# Designing a minibinder against SdhE

Our target was the FAD assembly factor SdhE from Piscirickettsiaceae.

Target sequence: MQIPDSSLSPFDIWRKRTLFACKRGNIETELLLLAFIQQLNPITNDQQRLIDAFLNENEQDLFHWLIKPIKSPRLAHHSQAPQNYHGLISEIQQVYLKIQ

Starting binder: PDDDEDRRFALRMVEFFLRVVRRIVRDPRLIRRLERLYRRVKREYDRGDDDDGFFDVVDEFRFFMREIIRRARAAQ

Predicted complex (target, then binder):
């Protein structure tokens, strides 16, 4: 018989559900978010709620904030993320920037 | 002044996506084709004398990478 799910920490339960919530139509955004969530160390409930809100943002906005590495000054200038996401976006983009 | 930041970021993005696709796609022929595109990206990056050519090959890599993922999902 299988080990009950009650052996998972609350963070591991949140991560498992959040990995499923990363599925979306934009493949590049999805792959980046999956990689970020998979390697994430345990975080506070407030940080979990921030990520939950971020994943529900408009898909064009997420793509613009996360994936568009080739800057178009017109587009980048008009699509700055809300300030409360700036730290999170920086952390997610480190998935690109790491050599490993 | 050096405008290599956009080129470096694009190269890192390509390298990241290649690593991800290698882990989740099992068809070695598709991976080998994507690796050939990566080698073209790297060659254009190292040449450094035609930014439009470099970003065009980056776009080819991104398009094919997305196609590979779509095909893998449709087969499941």
């Amino acid at each position: 018989m299988q080990i009950p799910d009650s052996s998972l920490s609350p963070f591991d339960i949140w991560r498992k559900r959040t990995l499923f919530a990363c599925k979306r139509g934009n493949i590049e955004t999805e792959l980046l978010l999956l990689a970020f969530i998979q390697q994430l160390n345990p975080i506070t409930n407030d940080q979990q709620r921030l990520i939950d809100a971020f994943l529900n943002e408009n898909e064009q906005d997420l793509f613009h904030w996360l994936i568009k590495p080739i800057k178009s000054p017109r587009l980048a200038h008009h699509s700055q993320a809300p300030q409360n996401y700036h730290g999170l976006i920086s952390e997610i983009q480190q998935v690109y920037l790491k050599i490993q | 002044p050096d405008d290599d930041e956009d080129r470096r970021f694009a190269l890192r993005m390509v390298e990241f996506f290649l690593r991800v696709v290698r882990r989740i796609v099992r068809d070695p022929r598709l991976i080998r084709r994507l690796e050939r595109l990566y080698r073209r990206v790297k060659r254009e990056y190292d040449r450094g004398d035609d930014d439009d050519g470099f970003f065009d090959v980056v776009d080819e890599f991104r398009f094919f990478m997305r196609e590979i993922i779509r095909r893998a999902r449709a087969a499941q």

Every structure here was computed, and every effect reflects a prediction about the interface rather than a measurement.

## 1. Position 15

We began with leucine in place of Glu15, a residue on the binder's first helix with no steady target contact. With this mutation, predicted affinity was essentially unchanged. The leucine reached the target's Ile99, but that hydrophobic touch apparently added little, so the starting binder remained our working design.

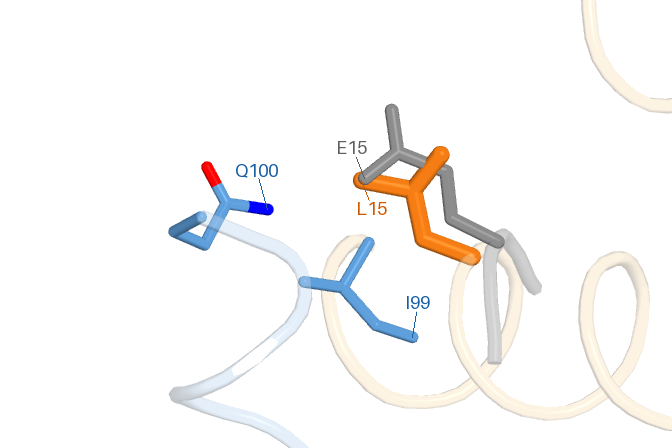
Leucine in place of Glu15 near the target's Ile99 and Gln100, with the old side chain gray, the new one orange and target residues blue. The close-ups each come from a single predicted structure, whose polar contacts are dashed; some don't hold up in repeat predictions, and the text doesn't count them.

## 2. Position 17

Next came arginine in place of Phe17, which rested against the target's Glu28 and Leu31. This was expected to weaken binding sharply. Arginine formed a salt bridge with Glu28 and touched the target's Ile27 and Leu31, but the binder sat differently. A charge probably suited this partly hydrophobic spot poorly, and we kept phenylalanine.

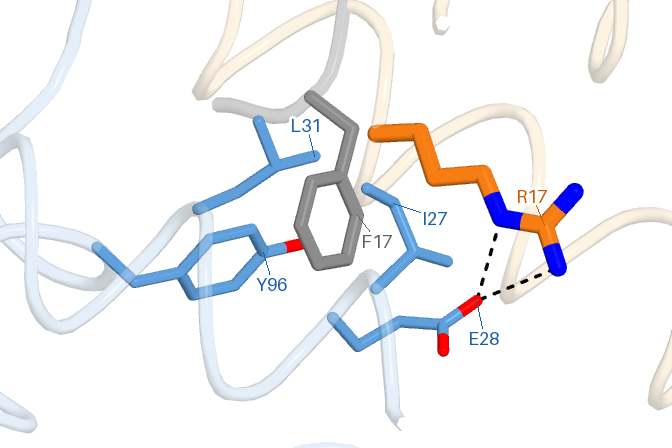
Arginine in place of Phe17, with the target's Ile27, Glu28, Leu31 and Tyr96.

## 3. Position 9

Then we tried tyrosine in place of Phe9, a first-helix contact for the target's Pro69 and Leu97. For this binder, the mutation was predicted to be binding-neutral. Tyrosine lay against the target's Pro69, Gln93 and Tyr96, hydrogen bonding to Gln93 and the Leu66 backbone. Those bonds may only have offset losing Leu97, and the working design stood.

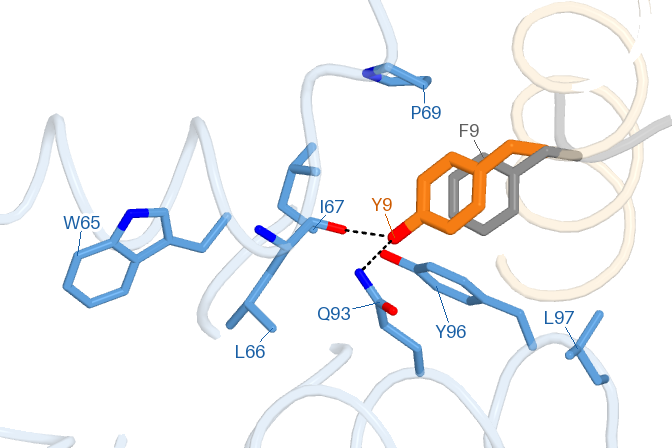
Tyrosine in place of Phe9, with target residues including Leu66, Pro69, Gln93, Tyr96 and Leu97.

## 4. Position 20

What about tyrosine in place of Val20, which met the target's Leu31 from the first helix? For this variant, the modelled interface bound worse. Tyrosine still touched only Leu31, so perhaps its rigid ring fitted awkwardly while gaining no partner. Valine stayed.

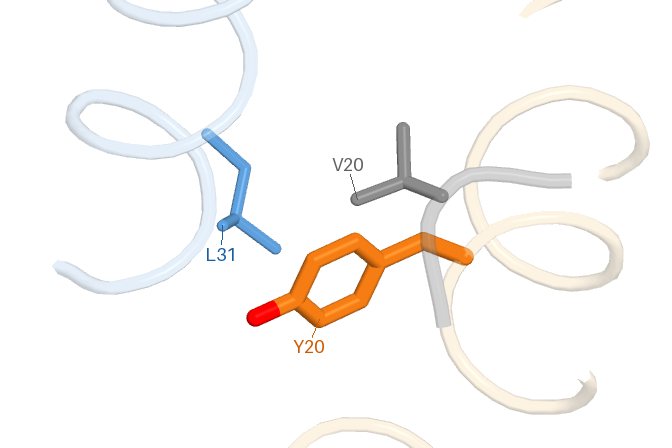
Tyrosine in place of Val20, beside the target's Leu31.

## 5. Position 9

This round put asparagine in place of Phe9, the ring against the target's Pro69 and Leu97. Once it was in the sequence, predicted affinity was higher, and this became the working design. Asparagine kept only the Leu97 contact, while the binder's Met13 picked up the target's Ile70. A smaller side chain may have let the helix settle, though the contacts alone don't explain the gain.

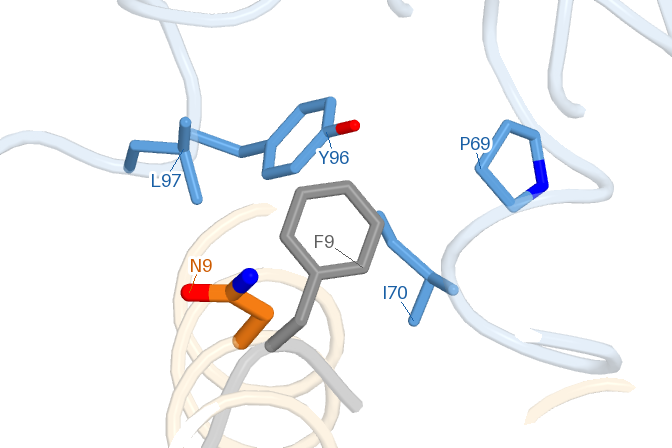
Asparagine in place of Phe9, with the target's Pro69, Ile70, Tyr96 and Leu97.

## 6. Positions 17, 65 and 70

Here we had isoleucine in place of Phe17, phenylalanine in place of Met65 and histidine in place of Arg70. On the target, Phe17 had touched Glu28 and Leu31, while Met65 and Arg70, from the binder's third helix, had touched Glu28 and Ile27 respectively.

The combination was expected to weaken binding greatly, and we dropped it. The new phenylalanine covered the target's Ile27, Glu28 and Leu31, but isoleucine only grazed Glu28 and histidine hardly reached Ile27. The binder's Arg66 also stopped packing against Glu28. The patch may have been disrupted, but we couldn't blame any one mutation.

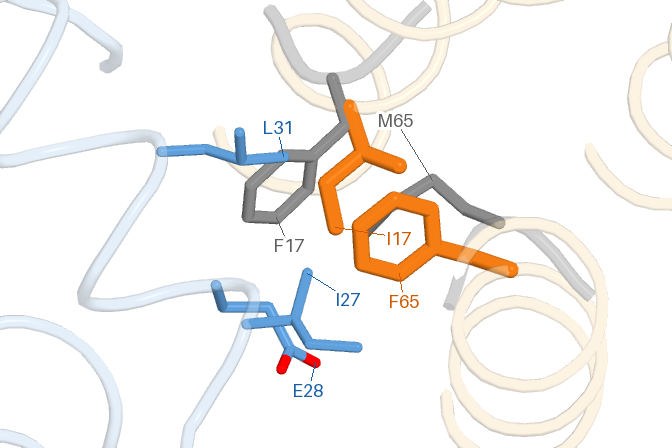
Phenylalanine in place of Met65 and isoleucine in place of Phe17, with the target's Ile27, Glu28 and Leu31.

## 7. Positions 13, 17 and 53

Next were phenylalanine in place of Met13, leucine in place of Phe17 and alanine in place of Gly53. Met13 had lain against the target's Ile67, Ile70 and Tyr96, and Phe17 against its Glu28 and Leu31. Gly53, on the third helix, had no steady contact.

For this binder, the trio was predicted to help binding, and all three entered the working design. The binder's Phe13 met the target's Glu28, Ile67 and Tyr96. Leucine just brushed Glu28 and Leu31, alanine made no steady contact, and the binder's Met65 gained Leu31. The relocated ring may have packed better, or alanine may have steadied its helix; we couldn't separate their contributions.

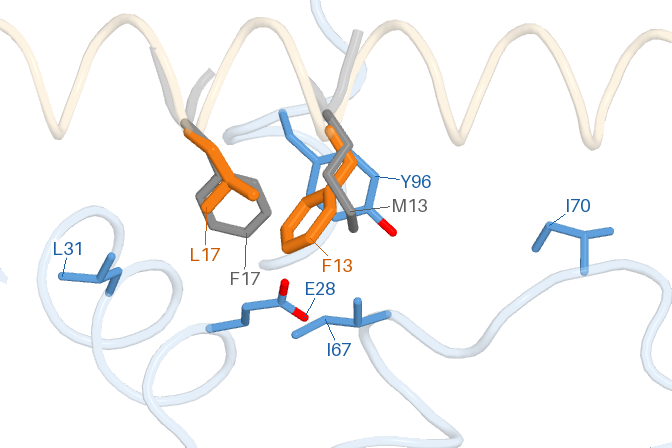
Phenylalanine in place of Met13 and leucine in place of Phe17, with the target's Glu28, Leu31, Ile67, Ile70 and Tyr96.

## 8. Position 6

We then put glutamate in place of Asp6, which had no steady partner early in the first helix. For this variant, the modelled interface bound no differently. The longer side chain reached the target's Lys71, Pro73 and Ser72 backbone, while the binder's Arg12 lost the target's Tyr96. These peripheral contacts seemed to count for little, and aspartate stayed.

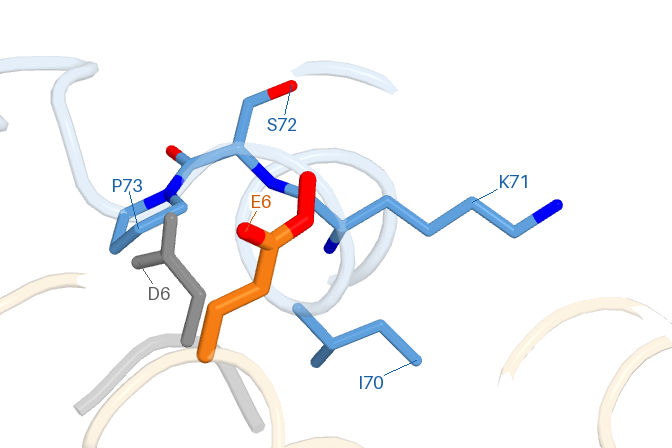
Glutamate in place of Asp6, with the target's Ile70, Lys71, Ser72 and Pro73.

## 9. Position 17

Now consider arginine in place of Leu17, which only skimmed the target's Glu28 and Leu31. With it, predicted affinity was far lower, and we kept leucine. No reliable bound arrangement emerged, so we had no contacts to read. As in round 2, a charge here seemed poorly tolerated.

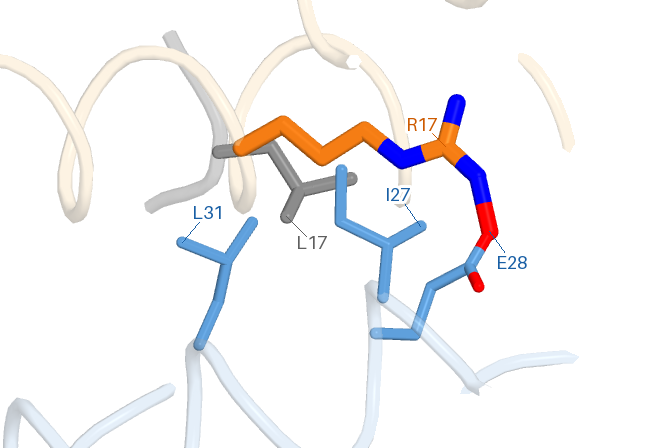
Arginine in place of Leu17, with the target's Ile27, Glu28 and Leu31.

## 10. Position 13

We also tried arginine in place of Phe13, the ring against the target's Glu28, Ile67 and Tyr96. This was expected to weaken binding severely. Arginine still touched Ile67 and Tyr96, hydrogen bonding to the former's backbone and to the latter, and the binder's Asp6 paired with the target's Lys71. However, the binder's Arg12, Met65 and Arg70 each lost a contact. Polar bonds probably couldn't repay burying a charge among hydrophobic neighbours, so phenylalanine remained.

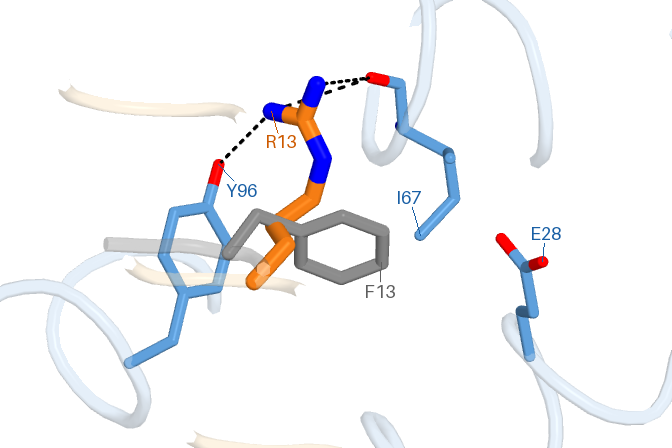
Arginine in place of Phe13, with the target's Glu28, Ile67 and Tyr96.

## 11. Position 51

On the third helix, we put asparagine in place of Asp51, which scarcely reached the target's Lys71. For this binder, the mutation was computed to be binding-neutral. Asparagine had no steady partner, and the binder's Met65 lost the target's Leu31. The charge had apparently contributed little, and the working design stood.

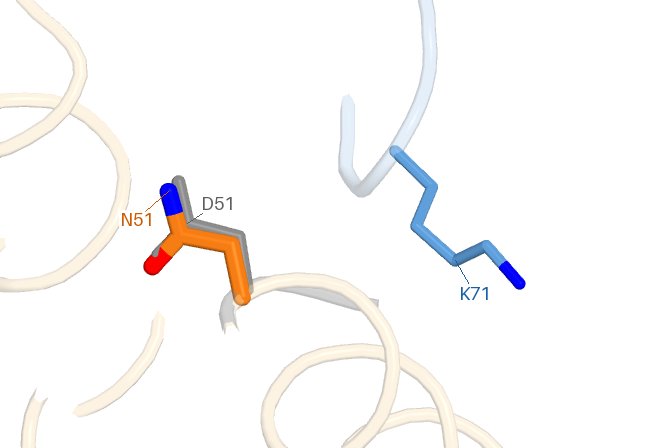
Asparagine in place of Asp51, near the target's Lys71.

## 12. Position 62

Further along came asparagine in place of Arg62, which formed a salt bridge with the target's Glu28. For this variant, the predicted interface bound about as well. Asparagine only grazed Glu28. The binder's Asp6 and Phe13 gained the target's Lys71 and Leu32 respectively, while the binder's Met65 lost Leu31. Perhaps the binder's Arg66, another Glu28 partner, made the bridge dispensable. We retained arginine.

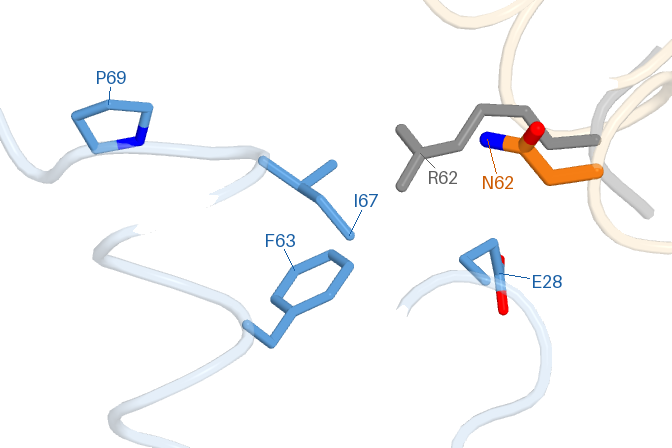
Asparagine in place of Arg62, with the target's Glu28, Phe63, Ile67 and Pro69.

## 13. Position 12

On the first helix, we tried lysine in place of Arg12, which lay along the target's Tyr96, Leu97 and Ile99 and hydrogen bonded to the Leu97 backbone. With lysine present, predicted affinity held level. It kept only the packing against Tyr96 and Leu97, suggesting that a long stalk sufficed. Arginine stayed.

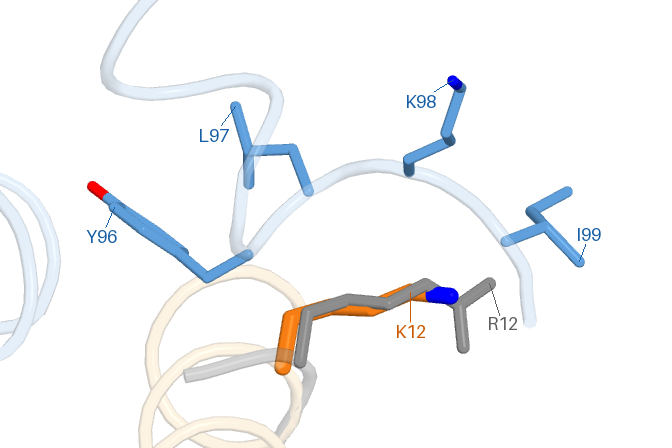
Lysine in place of Arg12, with the target's Tyr96, Leu97, Lys98 and Ile99.

## 14. Positions 9, 70 and 73

This round combined phenylalanine in place of Asn9, glycine in place of Arg70 and histidine in place of Arg73. The old residues had respectively touched the target's Leu97, touched its Ile27 and formed a salt bridge with its Glu30.

Together, the mutations were expected to leave binding as it was, and none was adopted. Phenylalanine met the target's Tyr96 and Leu97, glycine and histidine had no steady contacts, and the binder's Met65 lost Leu31. The arginines may have been dispensable, or gains may have masked losses.

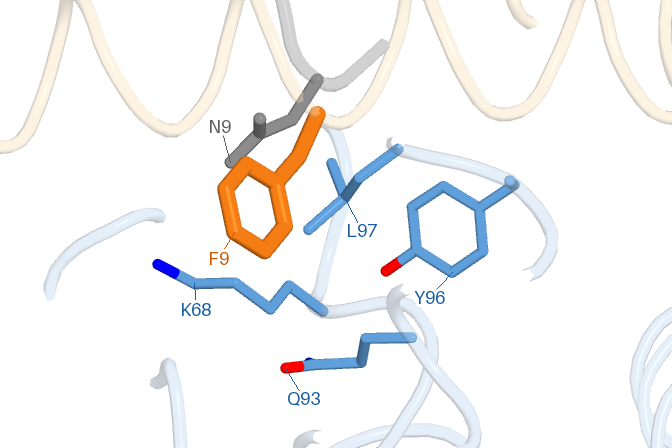
Phenylalanine in place of Asn9, with the target's Lys68, Gln93, Tyr96 and Leu97.

## 15. Position 70

Then came lysine in place of Arg70, which leaned on the target's Ile27. For this binder, the mutation was modelled as binding-neutral. Lysine made the same contact, presumably through its similar hydrocarbon stalk, and we kept arginine.

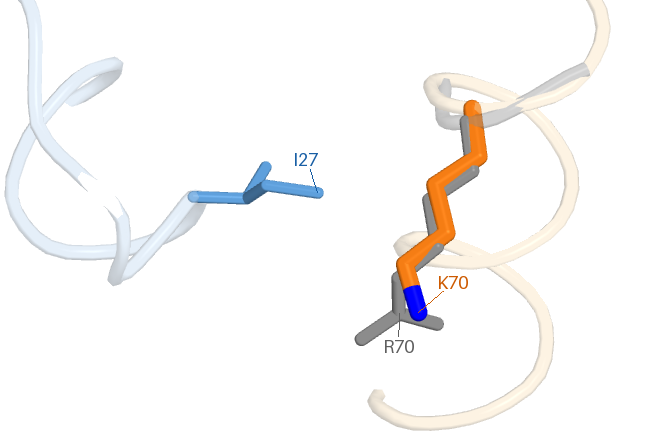
Lysine in place of Arg70, beside the target's Ile27.

## 16. Position 20

We put arginine in place of Val20, the neighbour of the target's Leu31. For this variant, the computed interface bound much as before, and valine stayed. Arginine traded Leu31 for the target's Ala35 and a hydrogen bond to its Gln38. Unlike tyrosine's ring, this flexible chain could perhaps bend toward a polar partner.

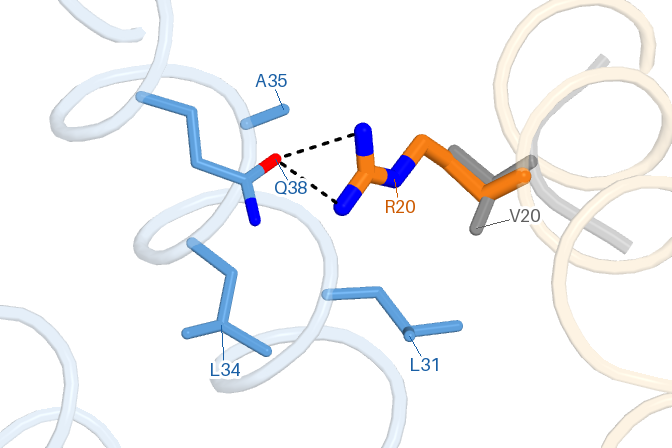
Arginine in place of Val20, with the target's Leu31, Leu34, Ala35 and Gln38.

## What this target wants

The best design came from round 7 and carried Asn9, Phe13, Leu17 and Ala53. It was predicted to bind better than the starting binder, with a confidently modelled interface.

Final binder: PDDDEDRRNALRFVEFLLRVVRRIVRDPRLIRRLERLYRRVKREYDRGDDDDAFFDVVDEFRFFMREIIRRARAAQ

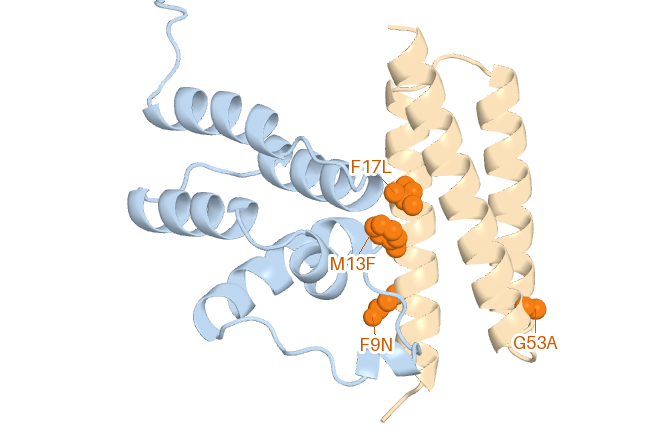
The final complex, with the target pale blue, the binder pale orange and side chains that differ from the start as orange spheres.

The predictions favored a hydrophobic centre on the binder's first helix. Phe13 met the target's Ile67 and Tyr96, with an uncharged, hydrophobic residue nearby at binder position 17. The binder's Phe16 covered the target's Leu31, Leu32, Ala35, Val95 and Tyr96, although we never varied it. At binder position 9, asparagine was favored over phenylalanine when changed alone, and position 12 accepted either arginine or lysine.

On the third helix, the binder's Met65, Arg66 and Ile69 covered the target's patch of Ile27, Glu28 and Leu31, with Arg66 pairing with Glu28. None was varied alone, whereas the binder's Arg62 and Arg70 each tolerated a replacement.

Above all, the predictions argued against arginine at binder positions 13 and 17, even when it made new polar bonds, and against tyrosine at position 20. Extra contacts at the rim brought no predicted gain by themselves.